Our target was a phage tail tube protein from Comamonas, or possibly a single domain of it. Proteins of this kind assemble into the channel through which a phage delivers its DNA.

The target sequence: MSVLTQGTEIFAMVPTVADPTIFEILRVACPTSFSPGDESSDDIDDTCLDETDTRSNIPGLITPGEASLEINTDPSTASHVRLFQLKKDREKLTWFIGWSDGKSQPAIDADEDLGFTLPSDRTWLVFKGAIGTFPFAFETNSVVKSAMTIKRSGALEWVRKSTTP

We began with this 83-residue helical minibinder: SYYDLIKETMQEMAPKLSEDQQVEMFFGMGIVVRDALEISGNGVANVDDLRRESEEVMKDMSPEDREKFREFFRLYLEKLRNQ

In silico complex, binder last:
């Protein structure tokens, strides 16, 4: 199910090109659709279920957690070039979906354990994942669309806008 | 525009390319165009600069991907000439 409405923004915390130990916020240009996908099966494998004969014991409950992000792909758009590079490097990123109830963006904060802070004037969906596929679909007016997959790890976190003064 | 021509070139080349090759050629050519335009500084990409920058981008490609990129670049230049 697509969750993208007018005013929704997509960001990622990414290493800088010049120094991969330093992070920045990448705003994804021209997103057209987003779906968080189903719960990730990788969370189960990282716990106490390490049995070689038990892979048949979790059939049907485990669907790999993949989000999808559709963009109007353009080679002149710096954020799209950066996403291509991050896909090649198989970087696991922190992703932020900013709801249409605000216009703020995440802030890098090296003093925080997670490395970022989220403004309270906006609702956020936060997850970790790496870009999996980056396919192209061609339109008749030279528009290129890409419905990327993002292989999520861990849970989706919902952070509600604060109404406190 | 120079970037719109990348999209046209990819539309023609895509049936000959895997998904990963499509992404590589598309953004690789985008970098070539960007860098050639930066060198000229006047919004017009010189063909010699495009060729030089294509060699730079290809340094990071596998031999198979370089072969495909040369075909992509050749088609791009053909389309550029016909504008």
């Amino acid at each position: 199910m697509s969750v993208l409405t007018q005013g929704t923004e997509i960001f990622a915390m990414v290493p800088t090109v010049a120094d991969p130990t330093i992070f920045e916020i990448l705003r994804v240009a021209c997103p057209t659709s987003f779906s968080p996908g189903d719960e990730s099966s990788d969370d189960i494998d990282d716990t106490c279920l390490d049995e070689t004969d038990t892979r048949s014991n979790i059939p049907g409950l485990i669907t790999p957690g993949e989000a999808s992000l559709e963009i109007n792909t353009d080679p002149s758009t710096a954020s799209h070039v950066r996403l291509f590079q991050l896909k090649k490097d198989r970087e696991k990123l922190t992703w932020f979906i900013g709801w249409s109830d605000g216009k703020s963006q995440p802030a890098i904060d090296a003093d925080e354990d997670l490395g970022f802070t989220l403004p309270s004037d906006r609702t956020w969906l936060v997850f970790k994942g790496a870009i999996g596929t980056f396919p192209f679909a061609f339109e008749t007016n030279s528009v290129v669309k890409s419905a990327m997959t993002i292989k999520r790890s861990g849970a989706l976190e919902w952070v509600r806008k604060s109404t406190t003064p | 525009s120079y970037y719109d021509l990348i999209k046209e070139t990819m539309q023609e080349m895509a049936p000959k390319l895997s998904e990963d090759q499509q992404v590589e050629m598309f953004f690789g050519m985008g970098i070539v165009v960007r860098d050639a335009l930066e060198i000229s500084g006047n919004g017009v990409a010189n063909v010699d600069d495009l060729r030089r920058e294509s060699e730079e981008v290809m340094k990071d490609m596998s031999p198979e991907d370089r072969e495909k990129f040369r075909e992509f670049f050749r088609l791009y230049l053909e389309k550029l000439r016909n504008q």

The site on the target combined a helical stretch bearing His80, Val81, Phe84, Lys87 and Lys88, loops running from Thr73 to Ser76 and from Phe134 to Phe136, and strand residues including Phe138, Glu139, Ser142 and Val144. The binder faced it with its first two helices.

All structures were modeled, and every effect on binding is an estimate that no experiment has checked. Each design was built from, and compared with, the best one up to that point, which I'll call the parent.

## Design 1

When the binder received Ile6→Leu/Glu8→Arg/Phe27→Leu, its complex with the target was predicted to form far less readily. No reliable bound arrangement emerged. In the parent, Ile6 touched the target's Pro75, Glu8 grazed Ser142, and Phe27, on helix 2, nestled among Thr73, Pro75, His80, Val81, Phe84 and Phe134. Leucine may have been too small to fill that largely hydrophobic pocket, but with three substitutions together we couldn't assign blame.

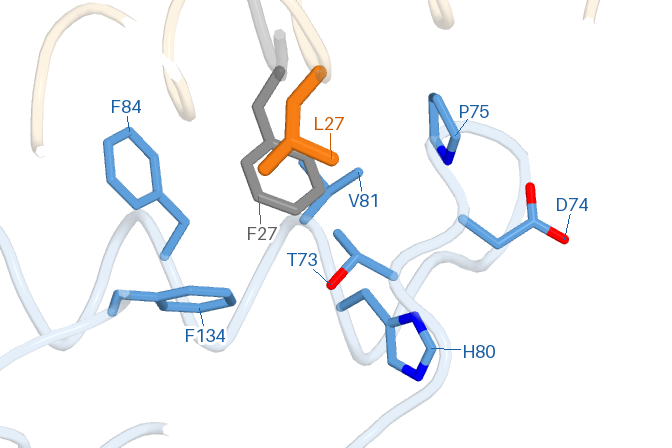
Phe27→Leu beside target Pro75, His80, Val81, Phe84 and Phe134, with the old side chain gray, the new one orange and target residues blue. Throughout, dashed lines are the polar contacts of just the one model drawn; the description keeps to bonds found in a majority of the models.

## Design 2

Gln11→Lys left us with a stronger predicted binder, and it became the parent. This helix 1 position lay against the target's Phe138 both before and after, so the contacts didn't explain the gain. Lysine's long hydrocarbon stem and positive tip may suit an aromatic ring with an acidic neighbor, Glu139.

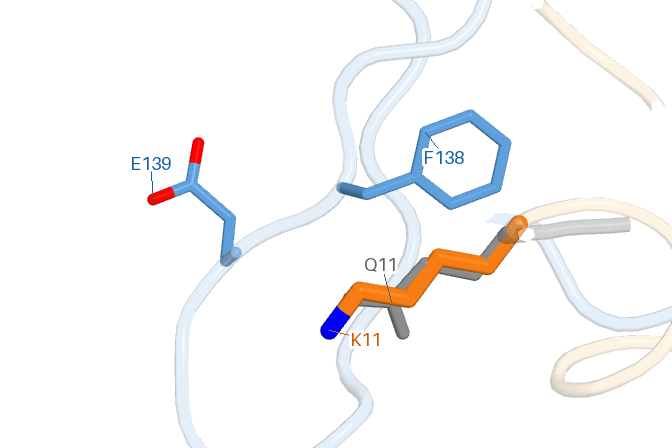
Gln11→Lys beside target Phe138 and Glu139.

## Design 3

With Lys11→Leu/Glu24→Ala/Gly30→Pro in place, the binder was expected to bind far worse. The model could not place it with confidence. The parent's Lys11 had rested on the target's Phe138, Glu24 had touched Phe84 and formed a salt bridge with Lys88, and Gly30 had just brushed Pro75. Alanine cannot make that bridge, and proline tends to disrupt the middle of a helix, so there was more than one suspect.

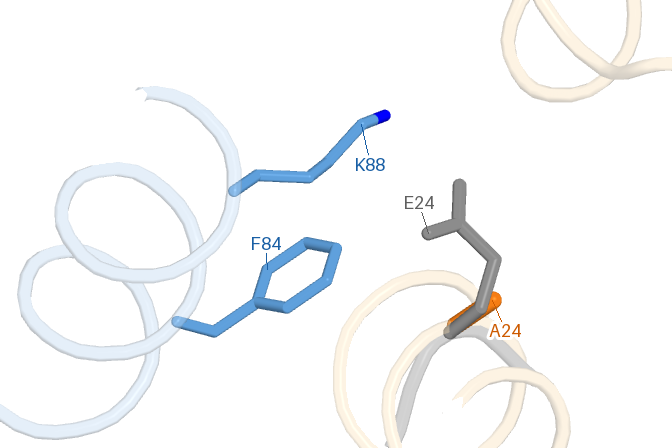
Glu24→Ala, overlaid on the parent's pose, beside target Phe84 and Lys88.

## Design 4

When the binder underwent Arg74→Lys, the complex was predicted to form about as readily, and we kept the parent. Neither side chain at this helix 4 position engaged the target consistently, and the charge was preserved. The binder's Gln22 picked up a contact with Phe136, to no evident benefit.

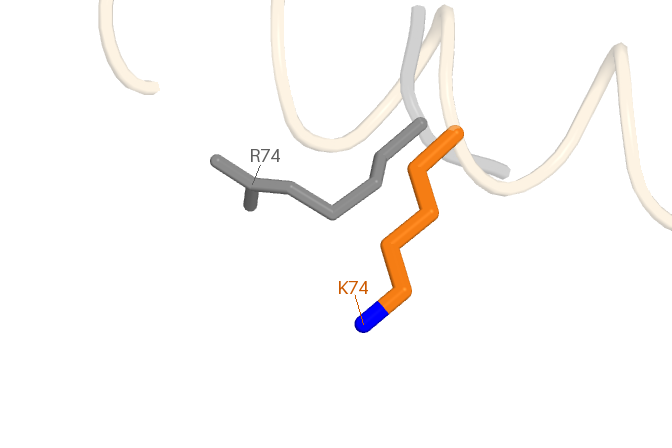
Arg74→Lys, with no target residue near enough to show.

## Design 5

Glu24→Ala on its own left a far weaker binder in the prediction. Alanine still touched the target's Phe84, but both the packing and the salt bridge with Lys88 were gone, and a new contact between the binder's Phe26 and the target's Val144 didn't compensate. The likely lesson was that this helix 2 position needed to reach Lys88 with a negative charge. This substitution alone could have accounted for much of the loss in design 3.

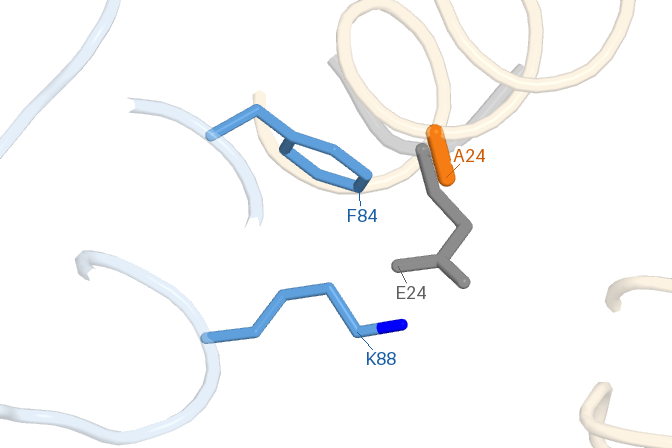
Glu24→Ala beside target Phe84 and Lys88.

## Design 6

With Val23→Pro, the model suggested better binding, and this became the parent. Valine, early in helix 2, had touched the target's Phe84, Phe134 and Phe136; proline kept Phe84 and Phe136 and let go of Phe134. Meanwhile the binder's Gln22 gained Phe136, and its Phe26 gained Val144. A compact residue may have let the helix settle better against the aromatic rings, although both new contacts had also appeared in designs that brought no improvement.

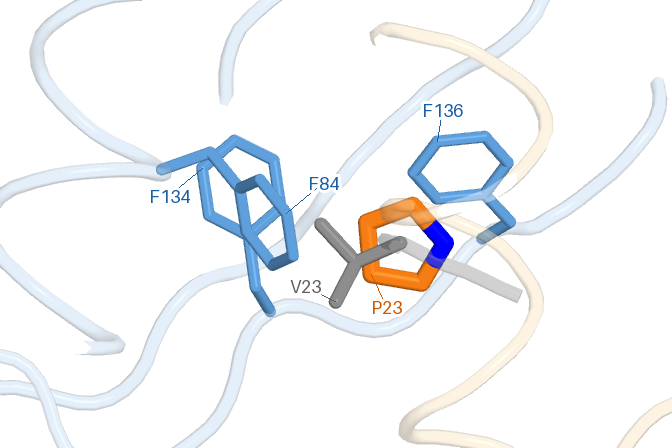
Val23→Pro among target Phe84, Phe134 and Phe136.

## Design 7

After Leu37→Ile, the complex was expected to form about as readily as before, so the parent stayed. This position lay farther along helix 2 and had no lasting contact with the target in either form. Exchanging similar hydrophobic side chains there apparently mattered little.

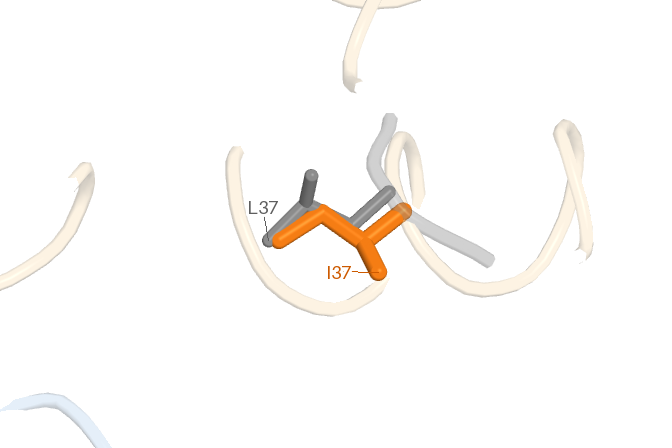
Leu37→Ile, with no target residue within drawing range.

## Design 8

Glu8→Gln/Gln22→Thr/Glu24→Asp gave a much weaker predicted binder. Yet Gln8 still grazed the target's Ser142, Thr22 still touched Phe136, and Asp24 kept both Phe84 and the salt bridge to Lys88. What disappeared was the packing of position 24 against Lys88, along with a contact from the binder's Glu19 to Pro135.

Aspartate is one carbon shorter than glutamate, so reach may have mattered as well as charge. Threonine is also less comfortable in a helix than glutamine, and this design couldn't separate those effects.

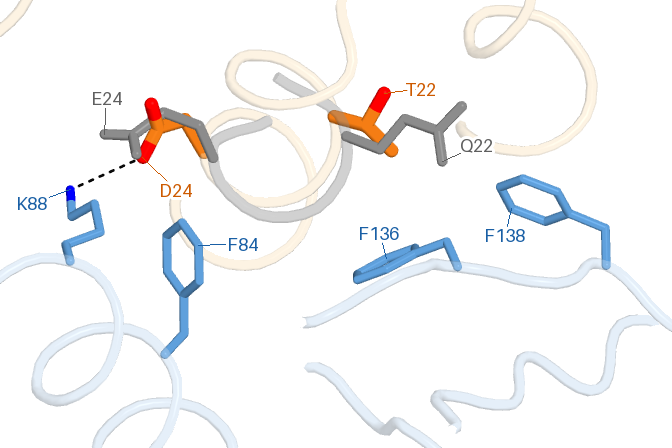
Glu24→Asp and Gln22→Thr beside target Phe84, Lys88, Phe136 and Phe138.

## Design 9

With Tyr3→Leu/Ile6→Val/Pro23→Met in place, computed binding was far worse. On helix 1, Leu3 retained the target's Pro75 and Ser76, and Val6 retained Pro75, though each offered a smaller surface than before. Met23 kept Phe84 and reached Lys87 and Phe134, but lost Phe136. Thinner coverage of Pro75, extra bulk at position 23, or both might have been responsible.

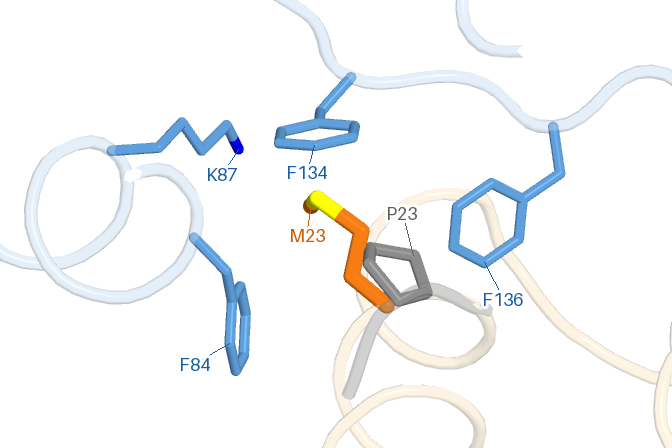
Pro23→Met among target Phe84, Lys87, Phe134 and Phe136.

## Design 10

When we came to Ser54→Ala, the complex was predicted to form about as readily, and the substitution was not kept. Alanine generally favors helices, but this helix 3 position stayed out of regular contact with the target, and any benefit to the fold didn't show.

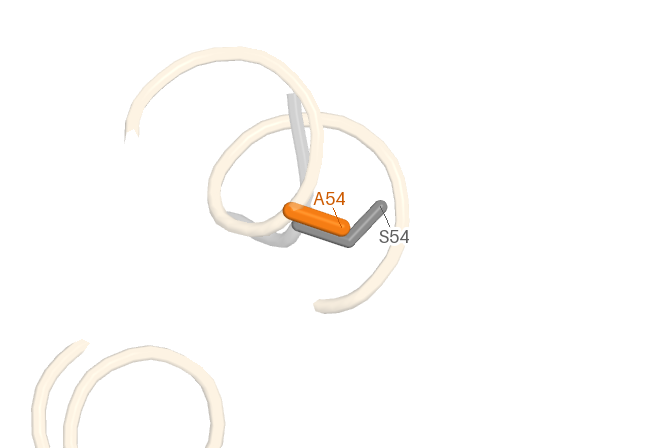
Ser54→Ala, with no target residue close enough to appear.

## Design 11

Glu24→Lys left the binder weaker in the model. Lysine maintained the contact with the target's Phe84 but lost Lys88 altogether. A positive charge now stood where a negative one had paired with that lysine, which supported the idea that length alone could not replace the salt bridge.

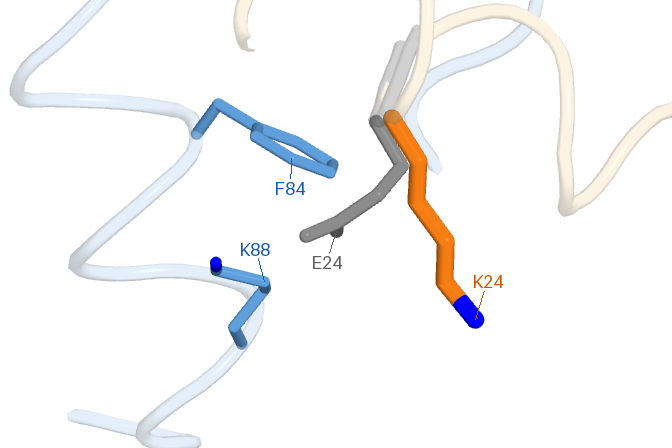
Glu24→Lys beside target Phe84 and Lys88.

## Design 12

With Pro23→Met as the only substitution, the binder was expected to bind worse. Methionine kept the target's Phe84 and Phe136 and added Lys87 and Phe134, while the binder's Phe27 also gained Phe136. So more contacts did not mean a better design. Perhaps the long, flexible side chain fitted awkwardly among those rings. The drop was smaller than in design 9, suggesting that the helix 1 substitutions had contributed there.

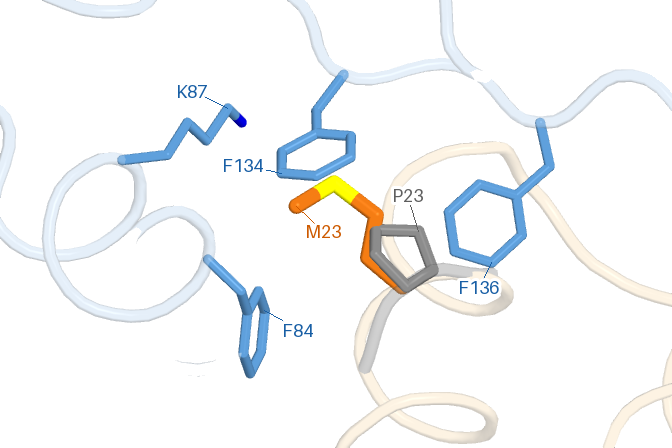
Pro23→Met beside target Phe84, Lys87, Phe134 and Phe136.

## Design 13

Once the binder carried Glu24→Val, the complex was predicted to form less readily. Valine touched the target's Phe84 but not Lys88, and the neighboring salt bridge from the binder's Asp20 to Lys87 vanished too. As with alanine and lysine, keeping Phe84 apparently wasn't enough without an acidic partner for Lys88.

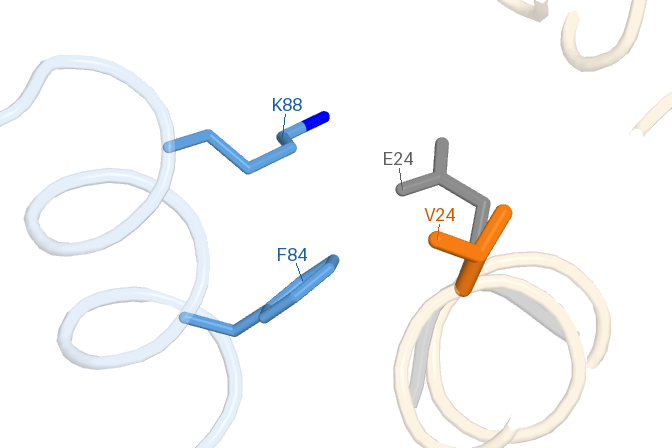
Glu24→Val beside target Phe84 and Lys88.

## Design 14

Met25→Ile/Ile31→Arg/Leu37→Ile produced a stronger predicted binder, and all three helix 2 substitutions were carried forward. Positions 25 and 37 had no persistent target contact before or after, and Arg31 gave up the contact that isoleucine had made with the target's Val81. The contacts therefore offered no explanation. Leu37→Ile alone had made little difference, which pointed toward the other two or the combination, perhaps acting through the binder's own packing or surface charge.

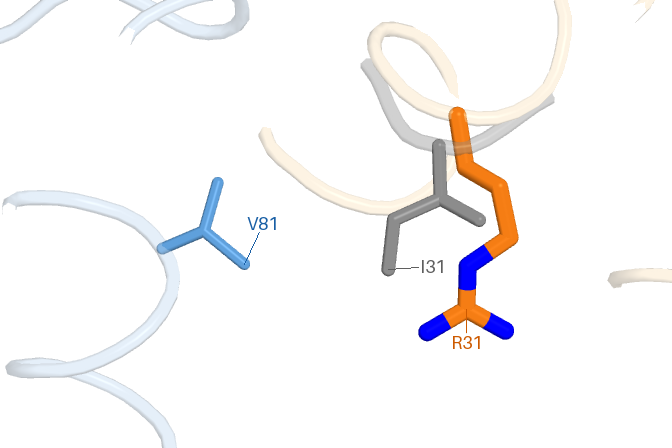
Ile31→Arg near target Val81.

## Design 15

With Phe26→Arg in place, the binder was expected to bind far worse. The model no longer found a dependable way to dock it. Phe26, on helix 2, had been surrounded by the target's Thr73, Asp74, Pro75, Phe136 and Val144. Arginine might in principle have paired with Asp74, but replacing a hydrophobic ring with a charged group in this mostly nonpolar pocket probably cost much more.

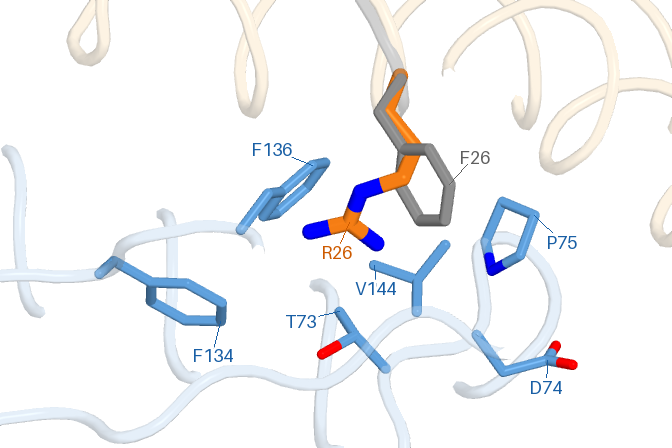
Phe26→Arg, overlaid on the parent's pose, among target Thr73, Asp74, Pro75, Phe134, Phe136 and Val144.

## Design 16

When the current parent underwent Pro23→Met, the complex was again predicted to form less readily. Methionine added the target's Phe134 to Phe84 and Phe136, and the binder's Glu8 gained a hydrogen bond to Ser142. But on helix 1, Lys7 lost its contact with Pro75 and Met10 lost Phe136. The bulkier residue may have shifted how the binder sat.

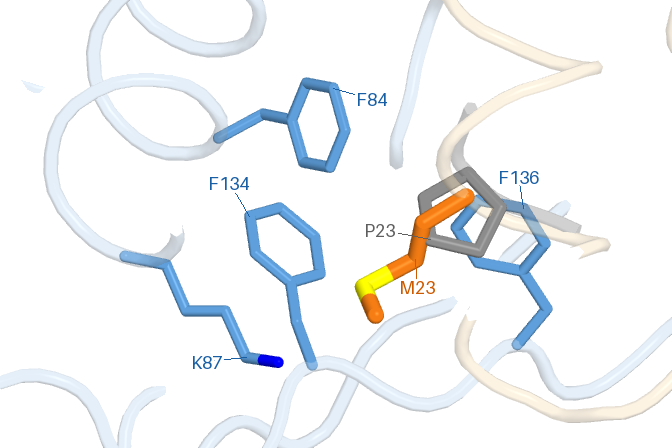
Pro23→Met next to target Phe84, Lys87, Phe134 and Phe136.

## Design 17

Pro23→Gly left an about equally good binder by prediction, so proline stayed. Glycine only skimmed the target's Phe84 and Phe136, and the same two helix 1 contacts were lost as with methionine, so those losses alone couldn't explain the previous result. Here, though, the binder's Glu19 gained a salt bridge to Lys87, a contact with Thr133 and a hydrogen bond to the backbone of Phe134, which may have compensated. Position 23 seemed to tolerate a very small residue better than a long one.

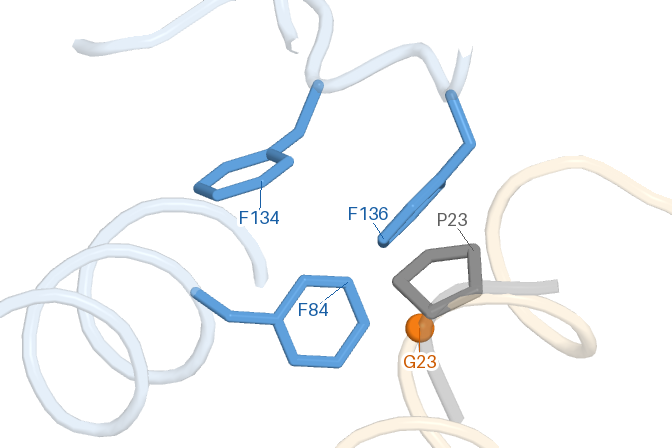
Pro23→Gly among target Phe84, Phe134 and Phe136.

## Design 18

With Lys11→Val/Gln22→Met/Phe27→Asp, the model pointed to far worse binding. It gave no trustworthy complex. In the parent, Lys11 lay on the target's Phe138 and hydrogen-bonded to the backbone of Glu139, Gln22 touched Phe136, and Phe27 sat among Pro75, His80, Val81, Phe84 and Phe134. Valine's side chain cannot make that hydrogen bond, and a small, charged aspartate is a poor match for a hydrophobic pocket. Either could have hurt, but no substitution was isolated.

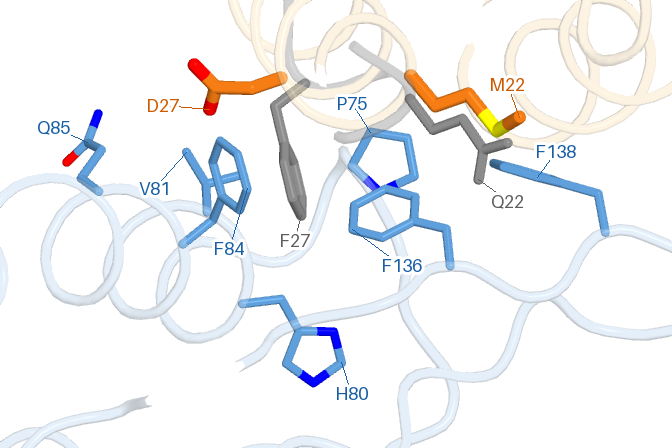
Phe27→Asp and Gln22→Met near target Pro75, His80, Val81, Phe84, Phe136 and Phe138.

## What the target wanted

The best overall was design 14, carrying Gln11→Lys/Val23→Pro/Met25→Ile/Ile31→Arg/Leu37→Ile. It was predicted to bind far better than the starting design, with a confidently modeled interface.

Its sequence: SYYDLIKETMKEMAPKLSEDQQPEIFFGMGRVVRDAIEISGNGVANVDDLRRESEEVMKDMSPEDREKFREFFRLYLEKLRNQ

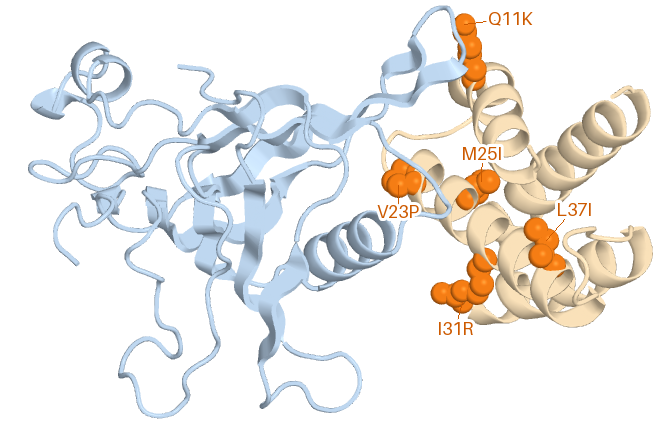
The whole final complex, with the target pale blue, the binder pale orange and side chains that differ from the start as orange spheres.

The predictions favored an aromatic core on the binder's helix 2, with Phe26 against the target's Pro75, Phe136 and Val144, and Phe27 against His80, Val81, Phe84 and Phe134. The evidence was direct for Phe26, whereas Phe27 was only ever replaced alongside other residues. Beside that core, they favored glutamate at 24, long enough to lie against the target's Lys88 and charged to pair with it, and a compact residue at 23, with proline ahead of valine and glycine about level with proline.

On helix 1, they preferred lysine to glutamine at 11, next to the target's Phe138 and Glu139. The binder's Tyr3 and Ile6 covered Pro75, Lys7 formed a salt bridge with Asp74, and Met10 and Ala14 met Phe138, though none of these was tested singly. Conservative substitutions away from the interface, at 37, 54 and 74, did little alone.

The things to avoid, according to the predictions, were a charged residue in place of Phe26, a neutral or positive one at 24, and methionine's bulk at 23. Shrinking Phe27 or shortening Glu24 to aspartate also looked risky.